Student: A lone tryptophan sits on a helix in the site we are studying, on ribosomal RNA small subunit methyltransferase D from Pseudomonadota.

The target sequence is: MKNNLLRIIGGEWRSRQLRFADVPGLRPTPDRVRETLFNWLQLQIPGARCLDLFAGSGALGLEALSRGASEVVMVEKHPAAAKALRDNIALLGAQHAQLVHDDALRFLQRETEGYEVIFLDPPFRKNLLEPVLDTLLAKSLLKPGGMIYLEHESDARIDFSRFNLNIHRETQAGQVKSFLLI

The starting design, a minibinder of 72 residues, is: MEEHLKGHSPESKALIYEAMGVAEEIAASRIAKGKESPEIAAIHLQLYFQFLRQKTPEELRAIIRKLKKIAQ

The predicted pose of the binder on its target:
């Protein structure tokens, strides 16, 4: 029997386990990758307004909130994933989590307030990252001093300088490359 | 730098400097543990200063409490 459990690694909800929806292609960022990412973001998360644009299970957004983010906006378009995420927000009593049940690009078109940390973990092979990066740049949605976390498949090619972004950190685990952009 | 804060109240300046002090302690610990190079830490601290400049005193007090937990 399949067990869809997400573990919160650090912060207020450390070691909590949450069920996430059984949706094709929905897999939380692995524990080791999340641990590395949040070690990189140790200073940037406390007090930050964060965006989890492809929230899925909420692995990134809920971890950020657990580690002291002041607010996390989580965008998820799939109804079952959004419902499971909403239930987990309620279970945690996560007062500063906002779930937006919507398409990522549609959400960005109407958003006017910036973020200090943005997580971009879209479904692979859908060519979603460059339109998202274009929109983030055009609307200045990354605040001064902000950072973008981004995952893509290892054989993808993105020139981040086209979006006025530089690679600050990068790592690879299997077929996934992960970047912290500034 | 002090020039970047000239439009800030004395209260905000004091809180920003306090937060930066704790952030520098955290960065020094990470460097000592081999978790971060001094060059990368410096970039993080510059970005962190830009982040702090945008915060209200109430937000800065909350941030300082969270940073002190990380530093201990």
């Amino acid at each position: 029997m399949k067990n869809n459990l997400l573990r919160i690694i650090g912060g207020e909800w450390r070691s909590r386990q949450l069920r996430f929806a059984d949706v094709p292609g929905l897999r939380p960022t692995p524990d080791r990758v999340r641990e590395t990412l949040f070690n990189w973001l140790q200073l940037q998360i406390p007090g930050a307004r964060c965006l989890d644009l492809f929230a899925g299970s909420g692995a990134l957004g809920l971890e950020a909130l657990s580690r002291g983010a002041s607010e996390v906006v989580m965008v998820e378009k799939h109804p079952a994933a959004a419902k499971a995420l909403r239930d987990n927000i309620a279970l945690l009593g996560a007062q500063h989590a906002q779930l937006v049940h919507d398409d990522a690009l549609r959400f960005l078109q109407r958003e006017t307030e910036g973020y200090e940390v943005i997580f971009l973990d879209p479904p692979f092979r859908k060519n979603l990252l460059e339109p998202v990066l274009d929109t983030l740049l055009a609307k200045s949605l990354l605040k001064p001093g902000g950072m973008i976390y981004l995952e893509h498949e290892s054989d993808a090619r993105i020139d981040f300088s086209r979006f006025n972004l530089n690679i600050h950190r990068e790592t690879q685990a299997g077929q996934v490359k992960s970047f912290l952009l500034i | 730098m002090e020039e970047h804060l000239k439009g800030h109240s004395p209260e905000s300046k004091a809180l920003i400097y306090e937060a930066m002090g704790v952030a520098e302690e955290i960065a020094a610990s990470r460097i000592a543990k081999g978790k971060e190079s001094p060059e990368i830490a410096a970039i993080h601290l510059q970005l962190y200063f830009q982040f702090l400049r945008q915060k209200t005193p109430e937000e800065l007090r909350a941030i300082i409490r969270k940073l002190k937990k990380i530093a201990q």

How do they meet?

Tutor: All the structures and binding effects we discuss are predicted by computation, and none is measured. The binder's second helix supplies most of the interface, lying against the target's His168, Met147, Gly145 and Gly47. Its first helix meets target Leu43, and its third reaches target Pro46 and Gly68. Two binder loop residues, Glu36 and Lys55, form salt bridges with the target's Arg169 and Glu116, respectively.

Student: What does threonine in place of Arg30 do, in the binder's first helix?

Tutor: It leaves the score about level, so the starting design remains the current lead. Arginine puts a positive charge near the target's Arg169, whereas threonine removes it and hydrogen bonds to target Gln42. Relieving that repulsion seems insufficient by itself, perhaps because other contacts loosen.

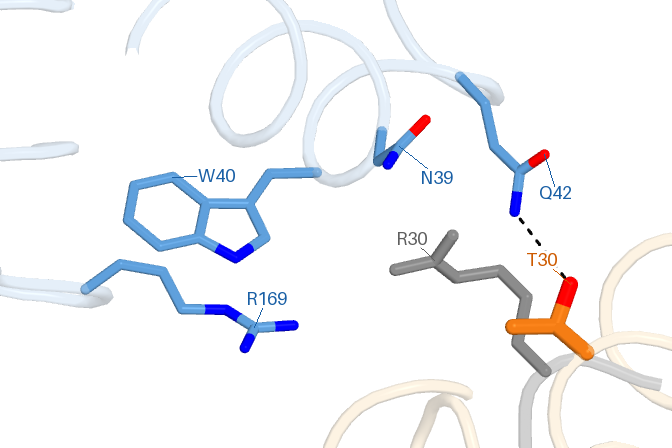
Threonine (orange) in place of Arg30 (gray), with the target's Asn39, Trp40, Gln42 and Arg169 in blue. Only one of the repeated predictions is pictured each time, with dashes for its possible hydrogen bonds; the description keeps to bonds found in a majority of the models.

Student: And isoleucine in place of Arg30, with threonine in place of Ile40 in the second helix?

Tutor: This candidate is superior by the score and becomes the current lead. Ile30 sheds the charge and rests against target Gln42, while Thr40 only grazes target His168, which Ile40 leaned on. The binder's His44 gains a hydrogen bond to target Gln44, and its Leu45 meets target Leu43. A nonpolar residue at 30 may seat the helices better, but neither swap can take the credit alone.

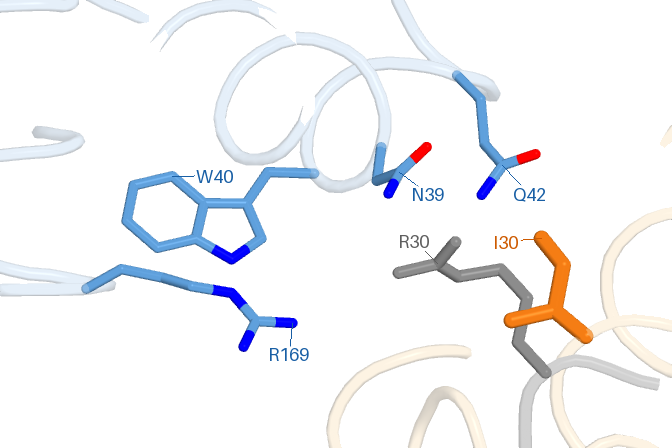
Isoleucine in place of Arg30, with the target's Trp40, Gln42 and Arg169.

Student: How about leucine in place of Ile63, in the third helix?

Tutor: That is expected to hurt, so Ile63 stays. Isoleucine lies against target Gly47, while leucine shifts to target Pro46, and the binder's Tyr48 loses its hydrogen bond to that proline's backbone. The two side chains are the same size, which suggests that branching matters beside this loop.

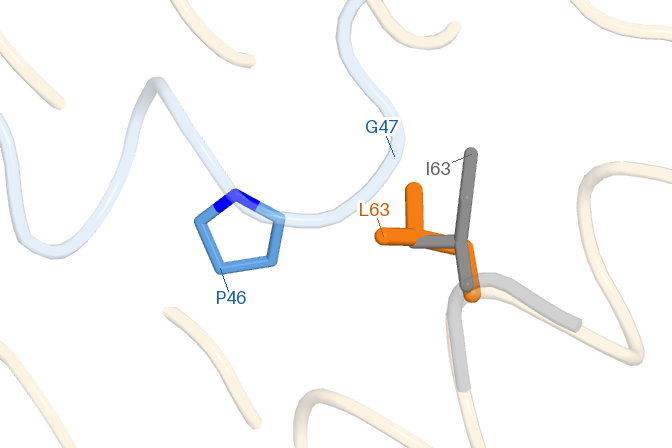
Leucine in place of Ile63, with the target's Pro46 and Gly47.

Student: What about asparagine in place of Leu47 and tryptophan in place of Gln54, both in the second helix?

Tutor: The pair is inferior by the score and is dropped. Asn47 hydrogen bonds to the backbone of target Gly145 and meets target Met147, but gives up leucine's nonpolar contact with target Ile182. Trp54 finds no lasting partner, whereas glutamine bonds to the backbone of target Pro144. Either loss could be responsible.

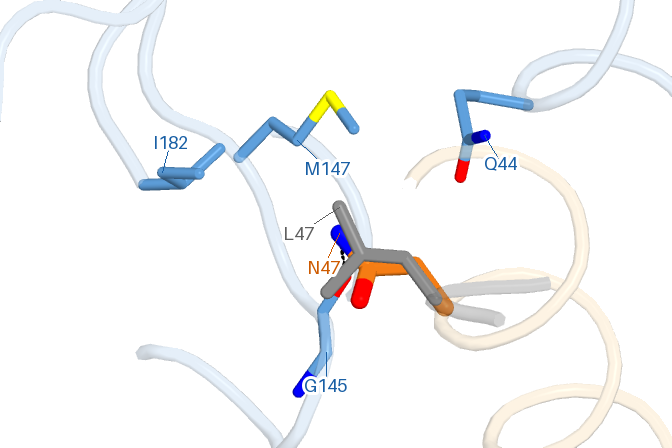
Asparagine in place of Leu47, with the target's Gly145, Met147 and Ile182.

Student: Suppose the second helix has lysine in place of His44?

Tutor: That is expected to hurt badly, and His44 stays. Histidine nestles among the target's Gln44, Met147 and His168, hydrogen bonding to the first and last. Lysine loses those side-chain contacts and, despite bonding to the backbone of target Trp40, brings a positive charge near target Arg169. Repulsion plausibly adds to the cost of a poorer fit.

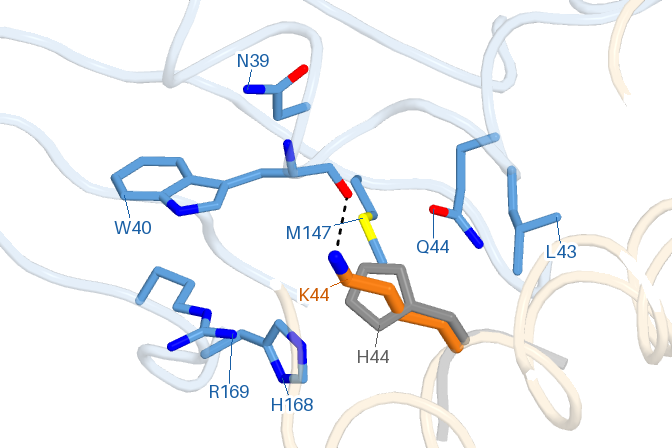
Lysine in place of His44, with the target's Trp40, Gln44, His168 and Arg169.

Student: And leucine in place of His44, together with asparagine in place of Leu47?

Tutor: By the score, this candidate is far inferior to the current lead. Leu44 touches the target's Leu43 and His168 but cannot make histidine's side-chain hydrogen bonds, and Asn47 again loses target Ile182. The binder's Gln54 also lets go of target Pro144. With losses all along the helix, the blame cannot be divided.

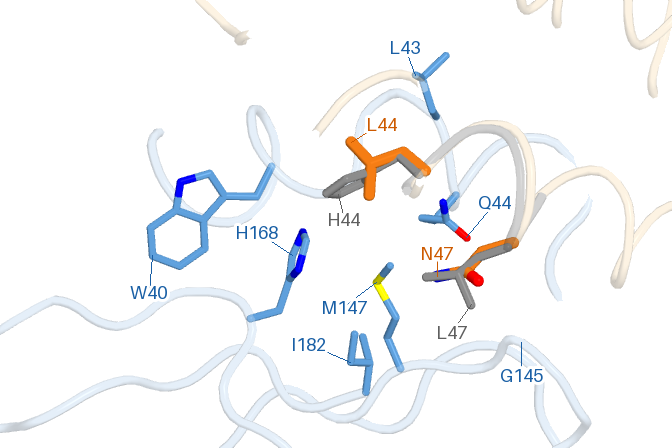
Leucine in place of His44 and asparagine in place of Leu47, with the target's Leu43, Gly145, His168 and Ile182.

Student: What comes of asparagine in place of Ala27, in the first helix?

Tutor: The swap is expected to hurt and is not kept. Both residues merely brush target Leu43, so direct contact explains little. Elsewhere, the binder's His44 loses a hydrogen bond to target Gln44. Asparagine suits helices less well than alanine does, and may unsettle the fold.

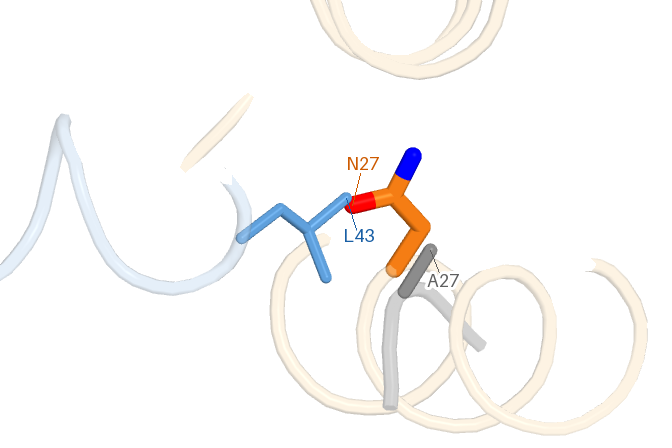
Asparagine in place of Ala27, with the target's Leu43.

Student: How does methionine in place of Phe51 fare, in the second helix?

Tutor: It is expected to help, and this candidate becomes the current lead. Methionine touches the same target residues as the ring: Gly47, Ala48 and Glu116. Nearby, the binder's Lys55 regains a hydrogen bond to the backbone of target Gly47 and no longer sits close to the positive charge of target Lys143. A flexible side chain may leave that binder lysine more room to settle.

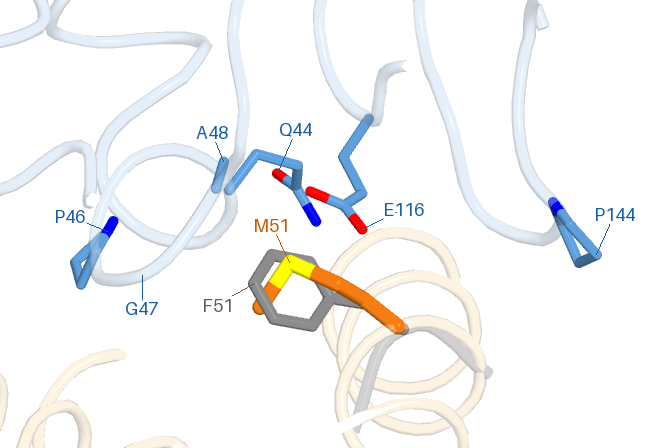
Methionine in place of Phe51, with the target's Gly47, Ala48 and Glu116.

Student: What about proline in place of Ala27?

Tutor: It is inferior by the score, so alanine stays. The faint contact with target Leu43 disappears, and the binder's Ile26 and His44 lose that leucine too. Proline lacks the backbone amide hydrogen that a helix uses, so distortion is a likely cause.

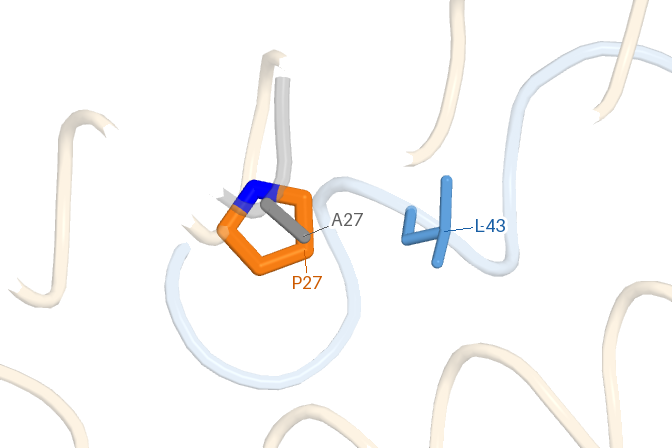
Proline in place of Ala27, with the target's Leu43.

Student: And methionine in place of Gln50, in the second helix?

Tutor: Little difference is expected, and the current lead stands. Glutamine hydrogen bonds to the backbone of target Gly145, while methionine lies across the target's Pro144 and Gly145. The added surface contact may offset the lost bond.

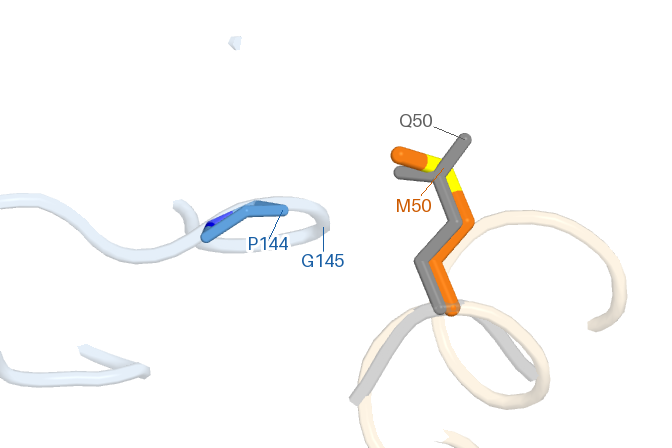
Methionine in place of Gln50, with the target's Pro144 and Gly145.

Student: What happens with glutamate in place of Ala27, plus methionine in place of Tyr48 in the second helix?

Tutor: The score is about the same, so neither is carried forward. Glu27 makes fuller contact with target Leu43. Met48 keeps that leucine but loses tyrosine's contact with target Gln44 and its bond to the backbone of target Pro46. Gains and losses may cancel. Glutamate also favors helices more than asparagine or proline does, which fits a structural role for position 27.

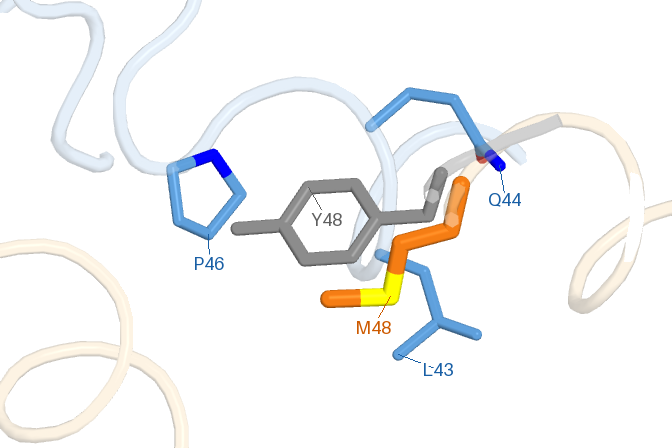
Methionine in place of Tyr48, with the target's Leu43, Gln44 and Pro46.

Student: How about glutamate in place of His44?

Tutor: It roughly ties with the current lead, which keeps histidine. Glutamate gives up contacts with the target's Trp40, Leu43 and Met147, but still hydrogen bonds to target His168 and adds a salt bridge to target Arg169. Set beside lysine, this suggests the spot accepts negative charge much more readily than positive.

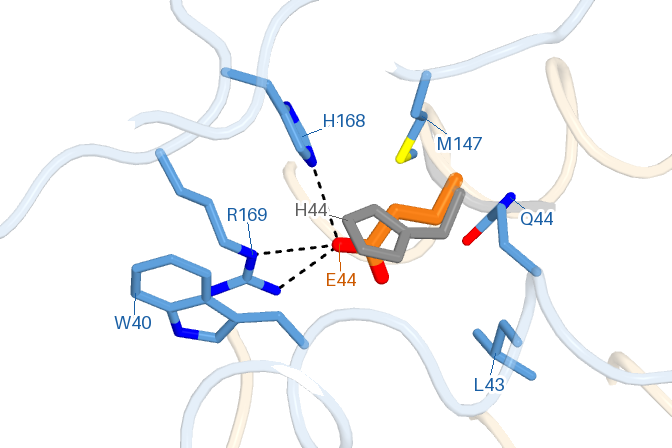
Glutamate in place of His44, with the target's Gln44, His168 and Arg169.

Student: And leucine in place of His44, with valine in place of Lys66 in the third helix?

Tutor: Together they are expected to be about neutral, and the current lead is unchanged. Leu44 loses the side-chain hydrogen bonds but stays against the target's Leu43, Gln44 and His168. Val66 keeps lysine's contact with target Gly68 and adds target Pro46. So histidine is replaceable in this setting, though valine may be compensating.

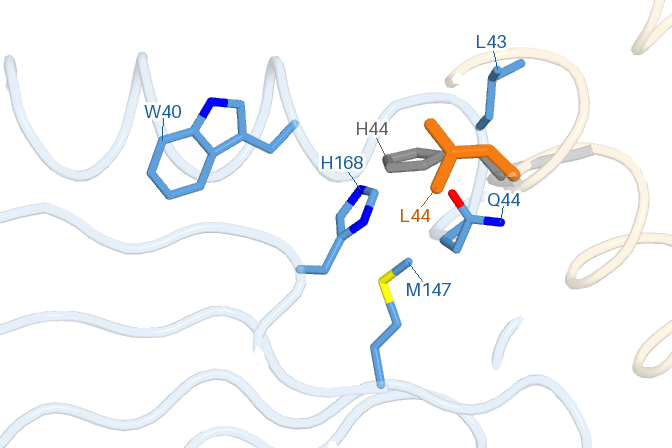
Leucine in place of His44, with the target's Leu43, Gln44 and His168.

Student: What of leucine in place of Ile30, with arginine in place of Gln54?

Tutor: The score hardly moves, and neither swap is adopted. Leu30 holds target Gln42 but loses target Leu43. Arg54 preserves the bond to the backbone of target Pro144 and forms a salt bridge with target Glu116, yet also approaches target Lys143. Attraction and repulsion may balance.

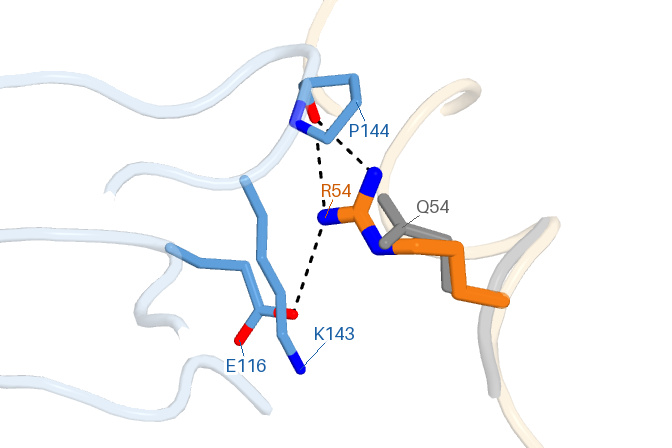
Arginine in place of Gln54, with the target's Glu116, Lys143 and Pro144.

Student: What does isoleucine in place of Lys55 do, in the loop after the second helix?

Tutor: It is far inferior by the score, so lysine stays. Lys55 makes a salt bridge with target Glu116 and a hydrogen bond to the backbone of target Gly47. Isoleucine can make neither and finds no stable contact, which points to the lysine as an anchor.

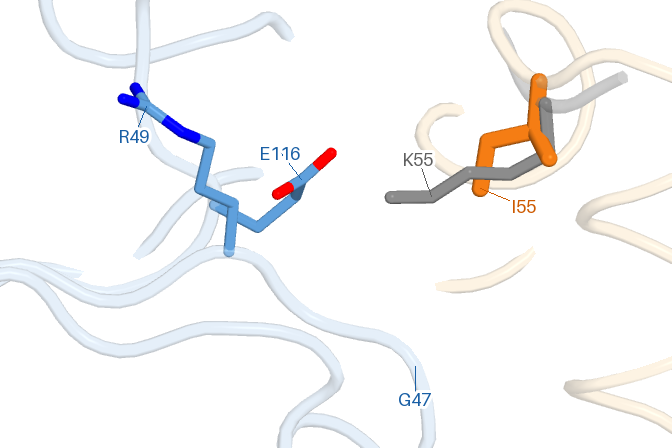
Isoleucine in place of Lys55, with the target's Gly47, Arg49 and Glu116.

Student: And glutamine in place of His44, with lysine in place of Leu67 in the third helix?

Tutor: These are expected to hurt and are left behind. Glutamine reproduces histidine's hydrogen bonds but not its contacts with the target's Leu43 and Met147. Lys67 touches target Pro46, as leucine does, and adds a bond to the backbone of target Leu43. The cost could lie in a looser fit at 44 or in putting charge at a nonpolar position.

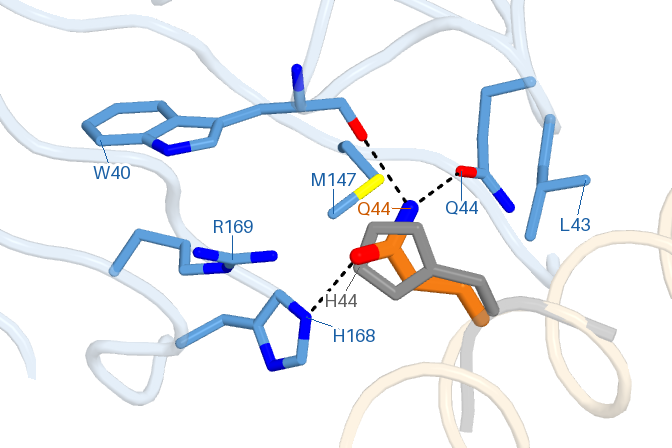
Glutamine in place of His44, with the target's Trp40, Gln44, Met147 and His168.

Student: How about leucine in place of Lys55, with valine in place of Ile70 in the third helix?

Tutor: This candidate is expected to hurt greatly, and the current lead holds. Leu55 only skims target Glu116, with both the salt bridge and the bond to target Gly47 gone. Val70 retains isoleucine's contact with target Pro46. Given the result for isoleucine at 55, losing lysine is the likelier cause, although valine may contribute.

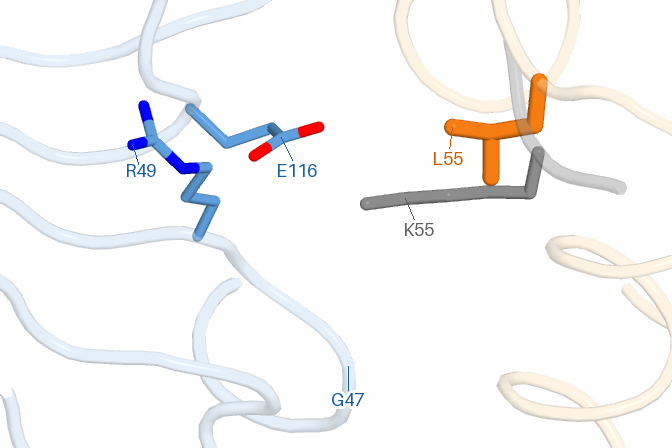
Leucine in place of Lys55, with the target's Gly47, Arg49 and Glu116.

Student: Which design comes out best overall?

Tutor: The one with isoleucine in place of Arg30, threonine in place of Ile40 and methionine in place of Phe51. It is far superior to the start by the score, and its interface is predicted with confidence.

Its sequence is: MEEHLKGHSPESKALIYEAMGVAEEIAASIIAKGKESPETAAIHLQLYFQMLRQKTPEELRAIIRKLKKIAQ

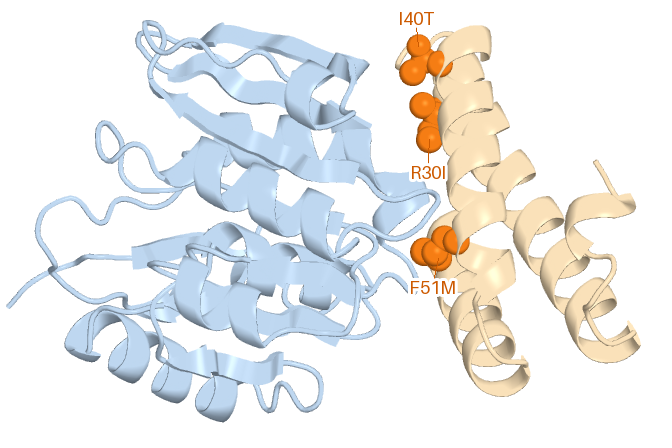
The whole final complex, with the target in pale blue, the binder in pale orange and the side chains that differ from the start as orange spheres.

Student: So what does this target want from a binder?

Tutor: The predictions most clearly favor lysine at binder position 55, reaching the target's Glu116 and Gly47, with methionine preferred to phenylalanine nearby at 51. At 44 they favor a side chain that fits against target His168. Histidine makes the broadest contacts, though glutamate does about as well, as does leucine when paired with Val66.

They also favor nonpolar contacts around these: isoleucine at 63 against target Gly47 and, judging only from paired swaps, leucine at 47 against target Ile182 and isoleucine or leucine at 30 against target Gln42. Position 50 accepts either glutamine or methionine.

The predictions argue against a positive charge at 44 beside target Arg169, against poor helix formers at 27, and against trading the binder's Lys55 for a nonpolar side chain.